# Reshaping a minibinder's interface with a coiled coil protein

The target was a coiled coil domain-containing protein from Pseudomonadota.

Target sequence: MADFDHMIEELKQKRDEARVQIHLASKELKDEWQDLEEKRADFSRKARQFADDAELKKTGAGIGDALDQLGSELKRGYERIRDALGD

Starting minibinder: SARRRGEALSDEEAEALVRRAYRLAILLFGGDSPEDEEVLRRLRAGERIPRRSAEALRPYARFFAAFYLIRAGRSTRRLDRYLDRALRRIVR

Modelled complex:
């Protein structure tokens, strides 16, 4: 069972590795990078909306599962880009 | 001693929760700025962080703190109290 904190640490690391090299990437890889960055930003906006509920009355059934799934998808995406850049 | 699953977090537990939440907030949602990287370093080192950074990141840290409480089966009713108490110990 993967620890959620560890997954986010790895996501950050893989994103950082890809970020320093993305300027050298093909247009296709740059487009993939942009799609992943947009997914991360969209998630950030959704997390902010959830947190603005002062009493947390909205229950997102499966909020934990959705967060785990999105985090995993982002990590795998950044890994693919990092690998494609010839790490 | 028995675990206090239904009880409020101690000051130490609240601080640990909130530091963890702030760390995750930066890792996932933080900007790519030297300021955010320095705040992350301070959080990892157990050091205090600047008030401006704590205020800017608070909604994201609140999200992660709520997430951890829910996963632990704990009430979120005291969440803002935990944040306030912990931040008095975490902010410079």
């Amino acid at each position: 069972m993967a620890d959620f904190d560890h997954m986010i640490e790895e996501l950050k690391q893989k994103r950082d590795e890809a970020r320093v090299q993305i300027h050298l990437a093909s247009k296709e890889l740059k487009d993939e990078w942009q799609d992943l960055e947009e997914k991360r930003a969209d998630f950030s906006r959704k997390a902010r909306q959830f947190a603005d509920d002062a009493e947390l009355k909205k229950t997102g059934a499966g909020i934990g599962d959705a967060l785990d799934q999105l985090g995993s998808e982002l990590k795998r995406g950044y890994e693919r880009i990092r690998d494609a850049l010839g790490d | 001693s028995a675990r206090r699953r239904g009880e409020a977090l101690s000051d130490e537990e609240a601080e640990a929760l909130v530091r963890r939440a702030y760390r995750l907030a930066i890792l996932l949602f933080g900007g790519d700025s030297p300021e955010d990287e320095e705040v992350l370093r301070r959080l990892r080192a157990g050091e205090r962080i600047p008030r401006r950074s704590a205020e800017a990141l608070r909604p994201y840290a609140r999200f992660f703190a709520a997430f951890y409480l829910i996963r632990a089966g704990r009430s979120t009713r005291r969440l803002d109290r935990y944040l306030d108490r912990a931040l008095r110990r975490i902010v410079r």

Every structure and every effect on binding described here was predicted by a model rather than measured.

## The binder's first and third helices

Round 1 tried Y68I+R71Y in the binder's third helix, where Tyr68 made a hydrogen bond to target Asp5 and Arg71 formed a salt bridge with target Asp68. All told, the variant was predicted to bind far more weakly than the starting design, which remained the baseline. The model could not place it with confidence. Losing partners for both acidic residues was a plausible cause, though the substitutions' separate effects were unknown.

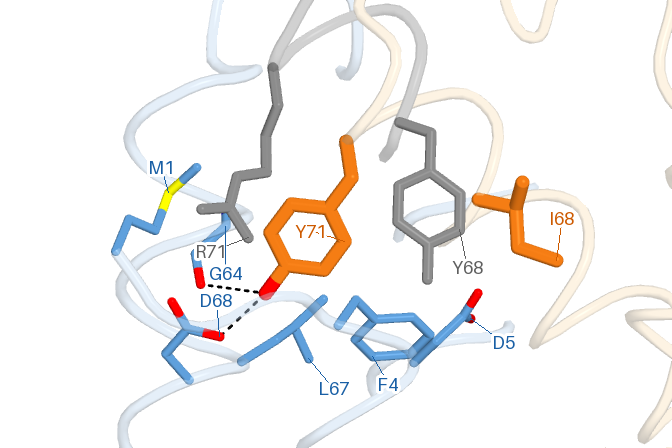
Y68I+R71Y near target Phe4, Asp5 and Asp68, with old side chains in gray, new ones in orange and target residues in blue. Only one of the repeated predictions is pictured each time, with dashes for its possible hydrogen bonds; some don't hold up in repeat predictions, and the text doesn't count them.

Round 2 combined F29V+P59V. Binder Phe29, in the first helix, lay against target Phe43, Ser44 and Ala47, while binder Pro59 touched target Arg48. Following these substitutions, the target was expected to be bound much worse than by the baseline. Val29 reached only target Ser44, and Val59 met target Ala51. Binder Leu24 picked up target Phe4, but binder Leu28 lost target Leu11. Valine was probably too short to cover the ring's patch, although the proline change may also have mattered.

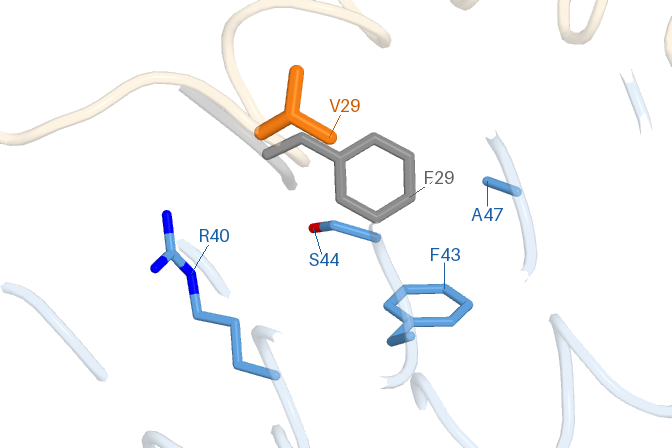
F29V beside target Phe43, Ser44 and Ala47.

Round 3 made the single substitution F63M, replacing a binder ring nestled among target Ala47, Phe50 and Leu67. With methionine there, the target was predicted to find the binder a far looser partner. No reliable arrangement of the complex emerged. Since methionine is also hydrophobic, the result suggested that this patch needed the broad, rigid shape of a ring.

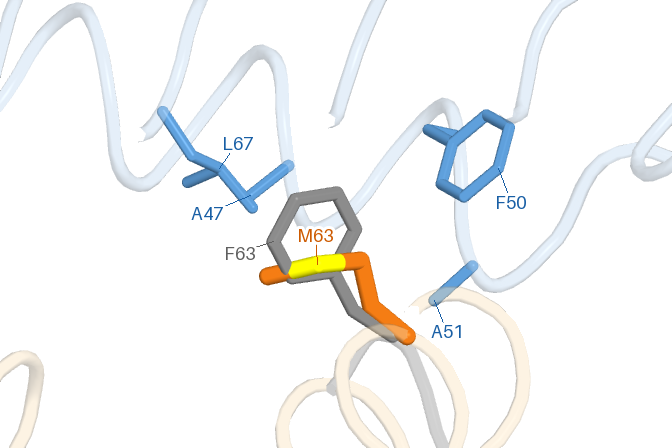
F63M among target Ala47, Phe50 and Leu67.

Round 4 tested P59R+R62H. Binder Pro59 rested on target Arg48, and binder Arg62 hydrogen-bonded to the backbone of target Ala51, Asp53 and Ala54. For this pair, the model expected binding to fall sharply, and it left the binder's position uncertain. The new arginine may have repelled target Arg48, or the shorter histidine may have fallen short of the backbone.

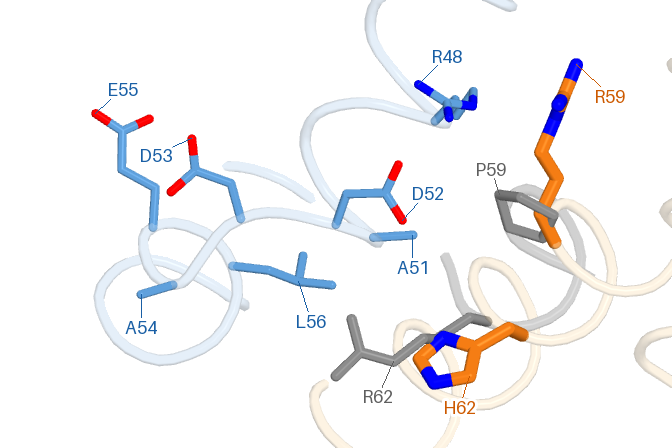
P59R+R62H near target Arg48, Ala51, Asp53 and Ala54.

Round 5 used F29T to replace the binder ring that covered target Phe43, Ser44 and Ala47. Upon this substitution, the complex was predicted to form far less readily. There was no trustworthy structure to inspect, but a small, polar threonine seemed a poor match for a largely hydrophobic surface. This time the loss could be traced to position 29 alone.

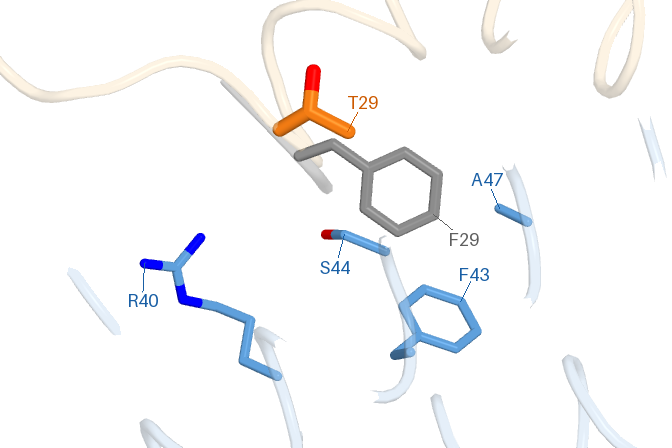
F29T facing target Phe43, Ser44 and Ala47.

Round 6 tried Y60F, removing just the hydroxyl from binder Tyr60, which leaned on target Arg48. All told, the Y60F variant bound more weakly in the prediction. The new ring touched target Ser44 instead. The hydroxyl may have helped seat the ring between these polar residues, although it had shown no hydrogen bond to the target in the baseline.

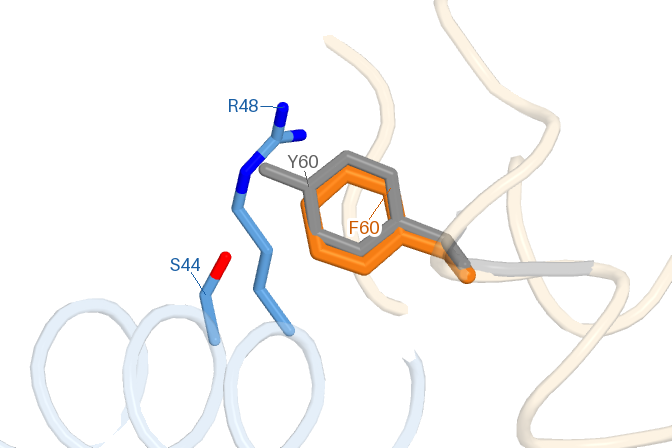
Y60F beside target Ser44 and Arg48.

Round 7 put L24Y+F29P into the first helix. Binder Leu24 touched target Asp5 and Ile8, and binder Phe29 occupied its patch around target Phe43. Following the pair, the target was predicted to be bound far worse than by the baseline, and the model found no convincing fit. Proline removes the ring and can distort a helix, while tyrosine might have crowded the leucine's site. Either could have been responsible.

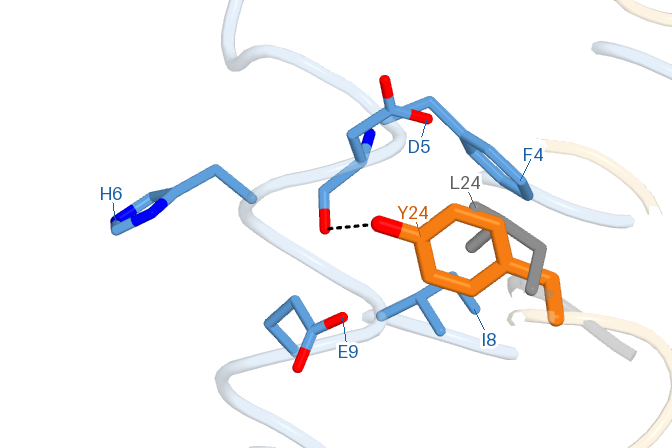
L24Y near target Phe4, Asp5 and Ile8.

## The arginines of the third helix

Round 8, still working from the starting design, tested R62M at the binder arginine that bonded to the backbone of target Ala51, Asp53 and Ala54. With R62M engineered in, the target was expected to find the binder a tighter partner, and this variant became the baseline.

Met62 settled against target Ala51 and Lys57. Elsewhere, binder Tyr60 gained packing and a hydrogen bond with target Ser44, and binder Leu24 reached target Phe4. Methionine can lie along a lysine's hydrocarbon stem without bringing another positive charge close, which may have outweighed the lost backbone bonds. Exposed hydrogen bonds often contribute little because water competes for them.

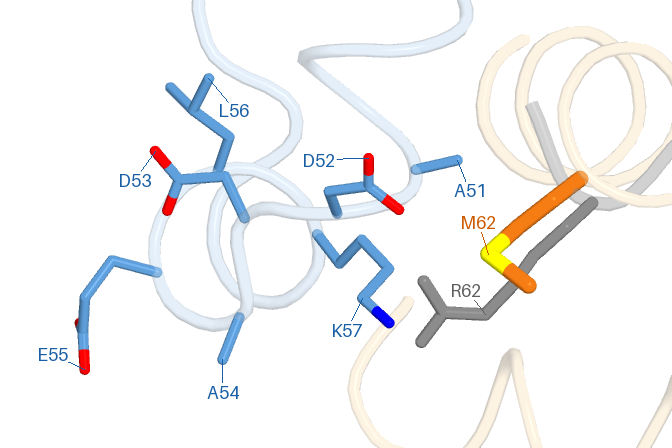
R62M alongside the target stretch from Ala51 to Lys57.

Round 9 tried R71Y without its earlier companion. In the new baseline, binder Arg71 only grazed target Met1, Phe4 and Asp68. For R71Y, the model expected binding to fall steeply, and it could not settle on a bound arrangement. Such light contacts did not explain so large a loss. One possibility was that the arginine's attraction to target Asp68 mattered even without a steady salt bridge.

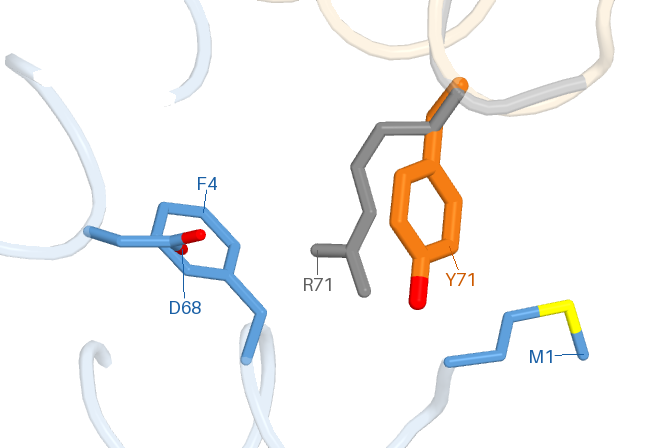
R71Y laid onto the earlier design's pose, near target Met1, Phe4 and Asp68.

## Around binder positions 27 to 29

Round 10 introduced L27D+E37Y. Binder Leu27 lay across target Ile8, Glu9 and Lys12, whereas binder Glu37, in the second helix, had no consistent partner in this baseline. Upon these substitutions, the modelled complex formed much less readily, and its geometry was uncertain. Aspartate would remove hydrophobic surface and put a negative charge near target Glu9, a likely penalty, but a contribution from Tyr37 could not be excluded.

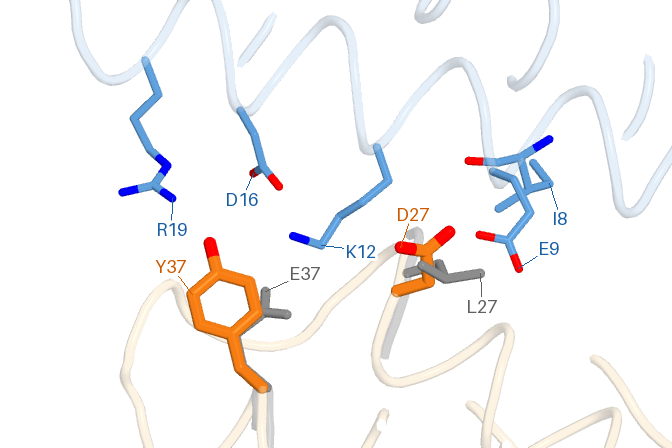
L27D+E37Y laid onto the earlier design's pose, near target Ile8, Glu9, Lys12 and Asp16.

Round 11 brought the opposite charge, through L27R, to the same contact with target Ile8, Glu9 and Lys12. All told, this variant was computed to bind far more weakly, again without a dependable structure. Neither charge had fared well, despite the charged target residues nearby. Leucine probably suited the site because it covered the isoleucine and the nonpolar stems of the glutamate and lysine.

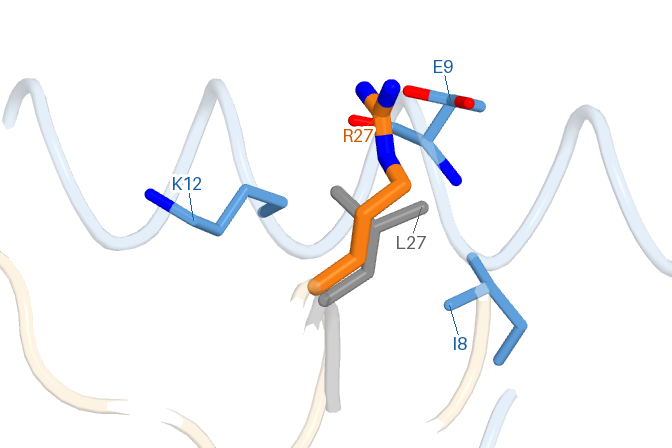
L27R laid onto the earlier design's pose, beside target Ile8, Glu9 and Lys12.

Round 12 repeated F29T, now with Met62 in the binder and the original ring still against target Phe43, Ser44 and Ala47. Following F29T, the target was expected to be bound much worse than by the baseline. As before, the binder could not be positioned reliably. The gain at position 62 apparently could not make up for losing this ring.

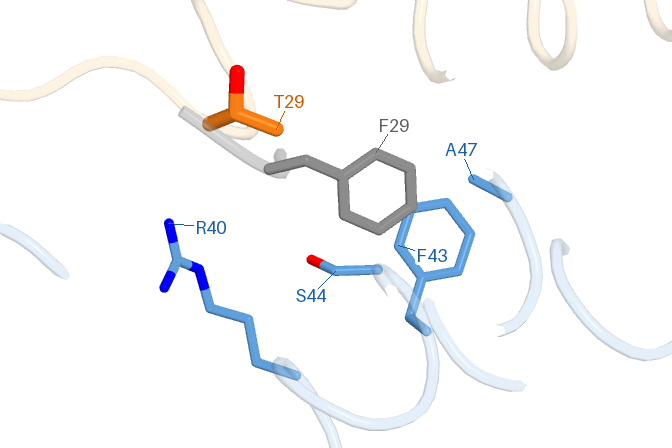
F29T near target Arg40, Phe43, Ser44 and Ala47.

Round 13 paired L28F+L79V. Binder Leu28 touched target Ile8, Leu11 and Phe43 and made a backbone hydrogen bond to target Arg40. Binder Leu79, in the fourth helix, rested on target Lys57. With both substitutions built in, the target was predicted to find the binder a tighter partner, so both joined R62M in the baseline.

Phe28 kept the backbone bond and the contacts with target Ile8 and Leu11, while trading target Phe43 for Leu67, Leu70 and Leu74. Val79 stayed on target Lys57. Binder Phe67 gained target Ile63, binder Leu27 lost target Ile8, and binder Thr76 exchanged a hydrogen bond to the backbone of target Lys58 for one to Gly60. The larger ring plausibly filled a hydrophobic space between target helices, but neither substitution was tested alone, so the credit belonged to the pair.

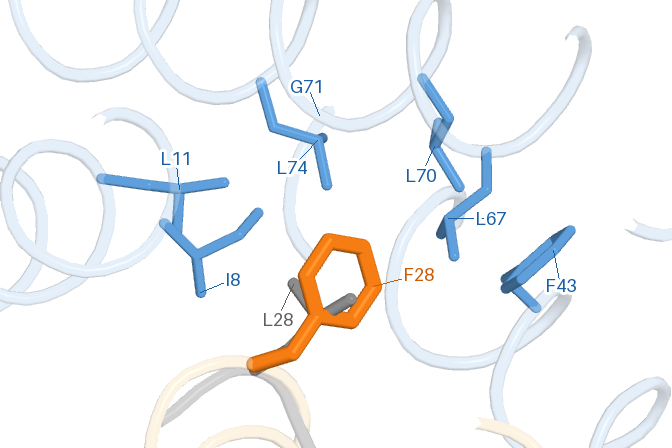
L28F among target Ile8, Leu11, Phe43, Leu67, Leu70 and Leu74.

## The target surface around Phe43 and Ile63

Round 14 tested F29I+I70V. Binder Phe29 covered target Phe43, Ser44 and Ala47, with a backbone hydrogen bond to target Arg40, and binder Ile70 touched target Gly60 and Ile63. For this pair, the model expected binding to fall.

Ile29 merely brushed target Arg40 and Ser44, and Val70 kept only target Ile63. Binder Phe28 exchanged packing with target Leu11 and Leu67 for Arg40 and Phe43. Binder Asp32 lost its salt bridge to target Arg15, although binder Leu24 regained target Phe4. Shrinking both side chains probably left the interface less well filled.

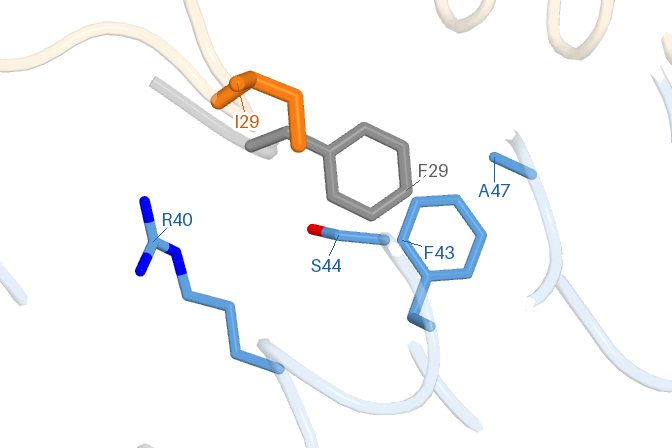
F29I beside target Arg40, Phe43, Ser44 and Ala47.

Round 15 used F67W to enlarge a binder ring lying against target Phe4, Ile63 and Leu67. Upon F67W, the complex was predicted to form about as readily, and the baseline kept its phenylalanine. Trp67 touched the same target residues, while binder Leu24 added target Phe4 and binder Phe28 added target Phe43. The site seemed to have room for a bigger ring without rewarding it.

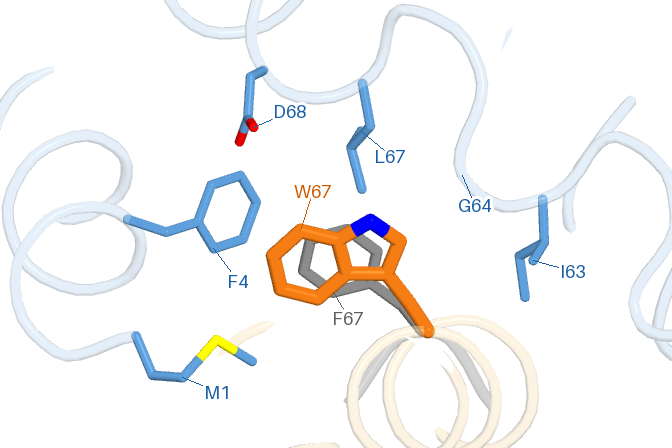
F67W among target Phe4, Ile63 and Leu67.

Round 16 combined Y60V+F67H. Binder Tyr60 lay on target Ser44 and Arg48, and binder Phe67 on target Phe4, Ile63 and Leu67. All told, the variant was predicted to bind more weakly than the baseline. Val60 touched target Phe43 instead, His67 kept the old ring's neighbours, and binder Phe28 swapped target Leu67 for Phe43. The cost may have come from losing the tyrosine, from placing a more polar ring in hydrophobic surroundings, or from both.

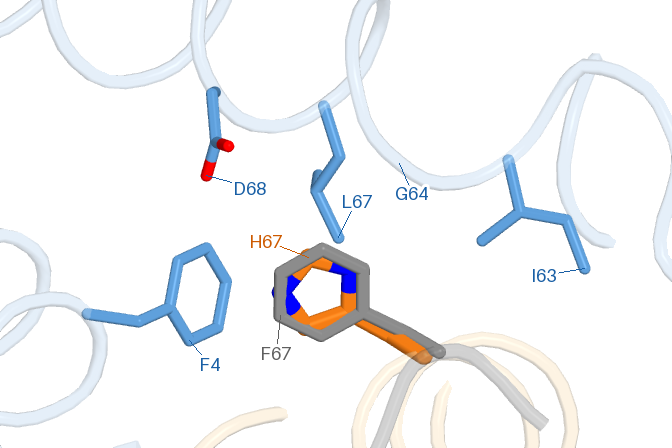
F67H near target Phe4, Ile63 and Leu67.

## The interface as a whole

The best design carried L28F+R62M+L79V. It was predicted to bind far better than the starting design, and the model was confident in its interface.

Final sequence: SARRRGEALSDEEAEALVRRAYRLAILFFGGDSPEDEEVLRRLRAGERIPRRSAEALRPYAMFFAAFYLIRAGRSTRRVDRYLDRALRRIVR

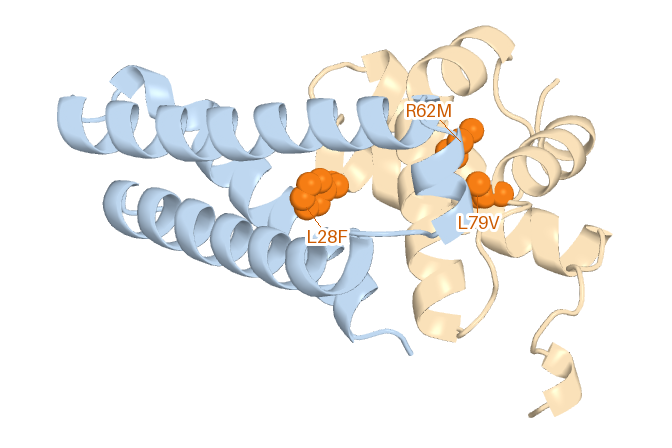
The whole final complex, with the target in pale blue, the binder in pale orange and side chains that differ from the start as orange spheres.

The predictions favored an aromatic centre on the binder: Phe28 reaching target Ile8 and the nearby leucines, Phe29 over target Phe43 and Ala47, Phe63 against target Phe50 and Leu67, and phenylalanine or tryptophan at position 67 beside target Phe4 and Ile63. The evidence for needing a ring was most direct at positions 29 and 63, while Phe28 was tested only together with Val79.

Around that centre, they favored leucine at binder position 27, tyrosine at 60, methionine at 62 beside target Ala51 and Lys57, and arginine at 71 near target Asp68. The best design also had salt bridges from binder Arg20, Asp32 and Arg44 to target Asp5, Arg15 and Glu9 respectively, though those binder positions were never varied.

The predictions argued against a charge at binder position 27, smaller side chains at 29, a flexible chain in place of Phe63, removal of the Tyr60 hydroxyl, and tyrosine in place of Arg71.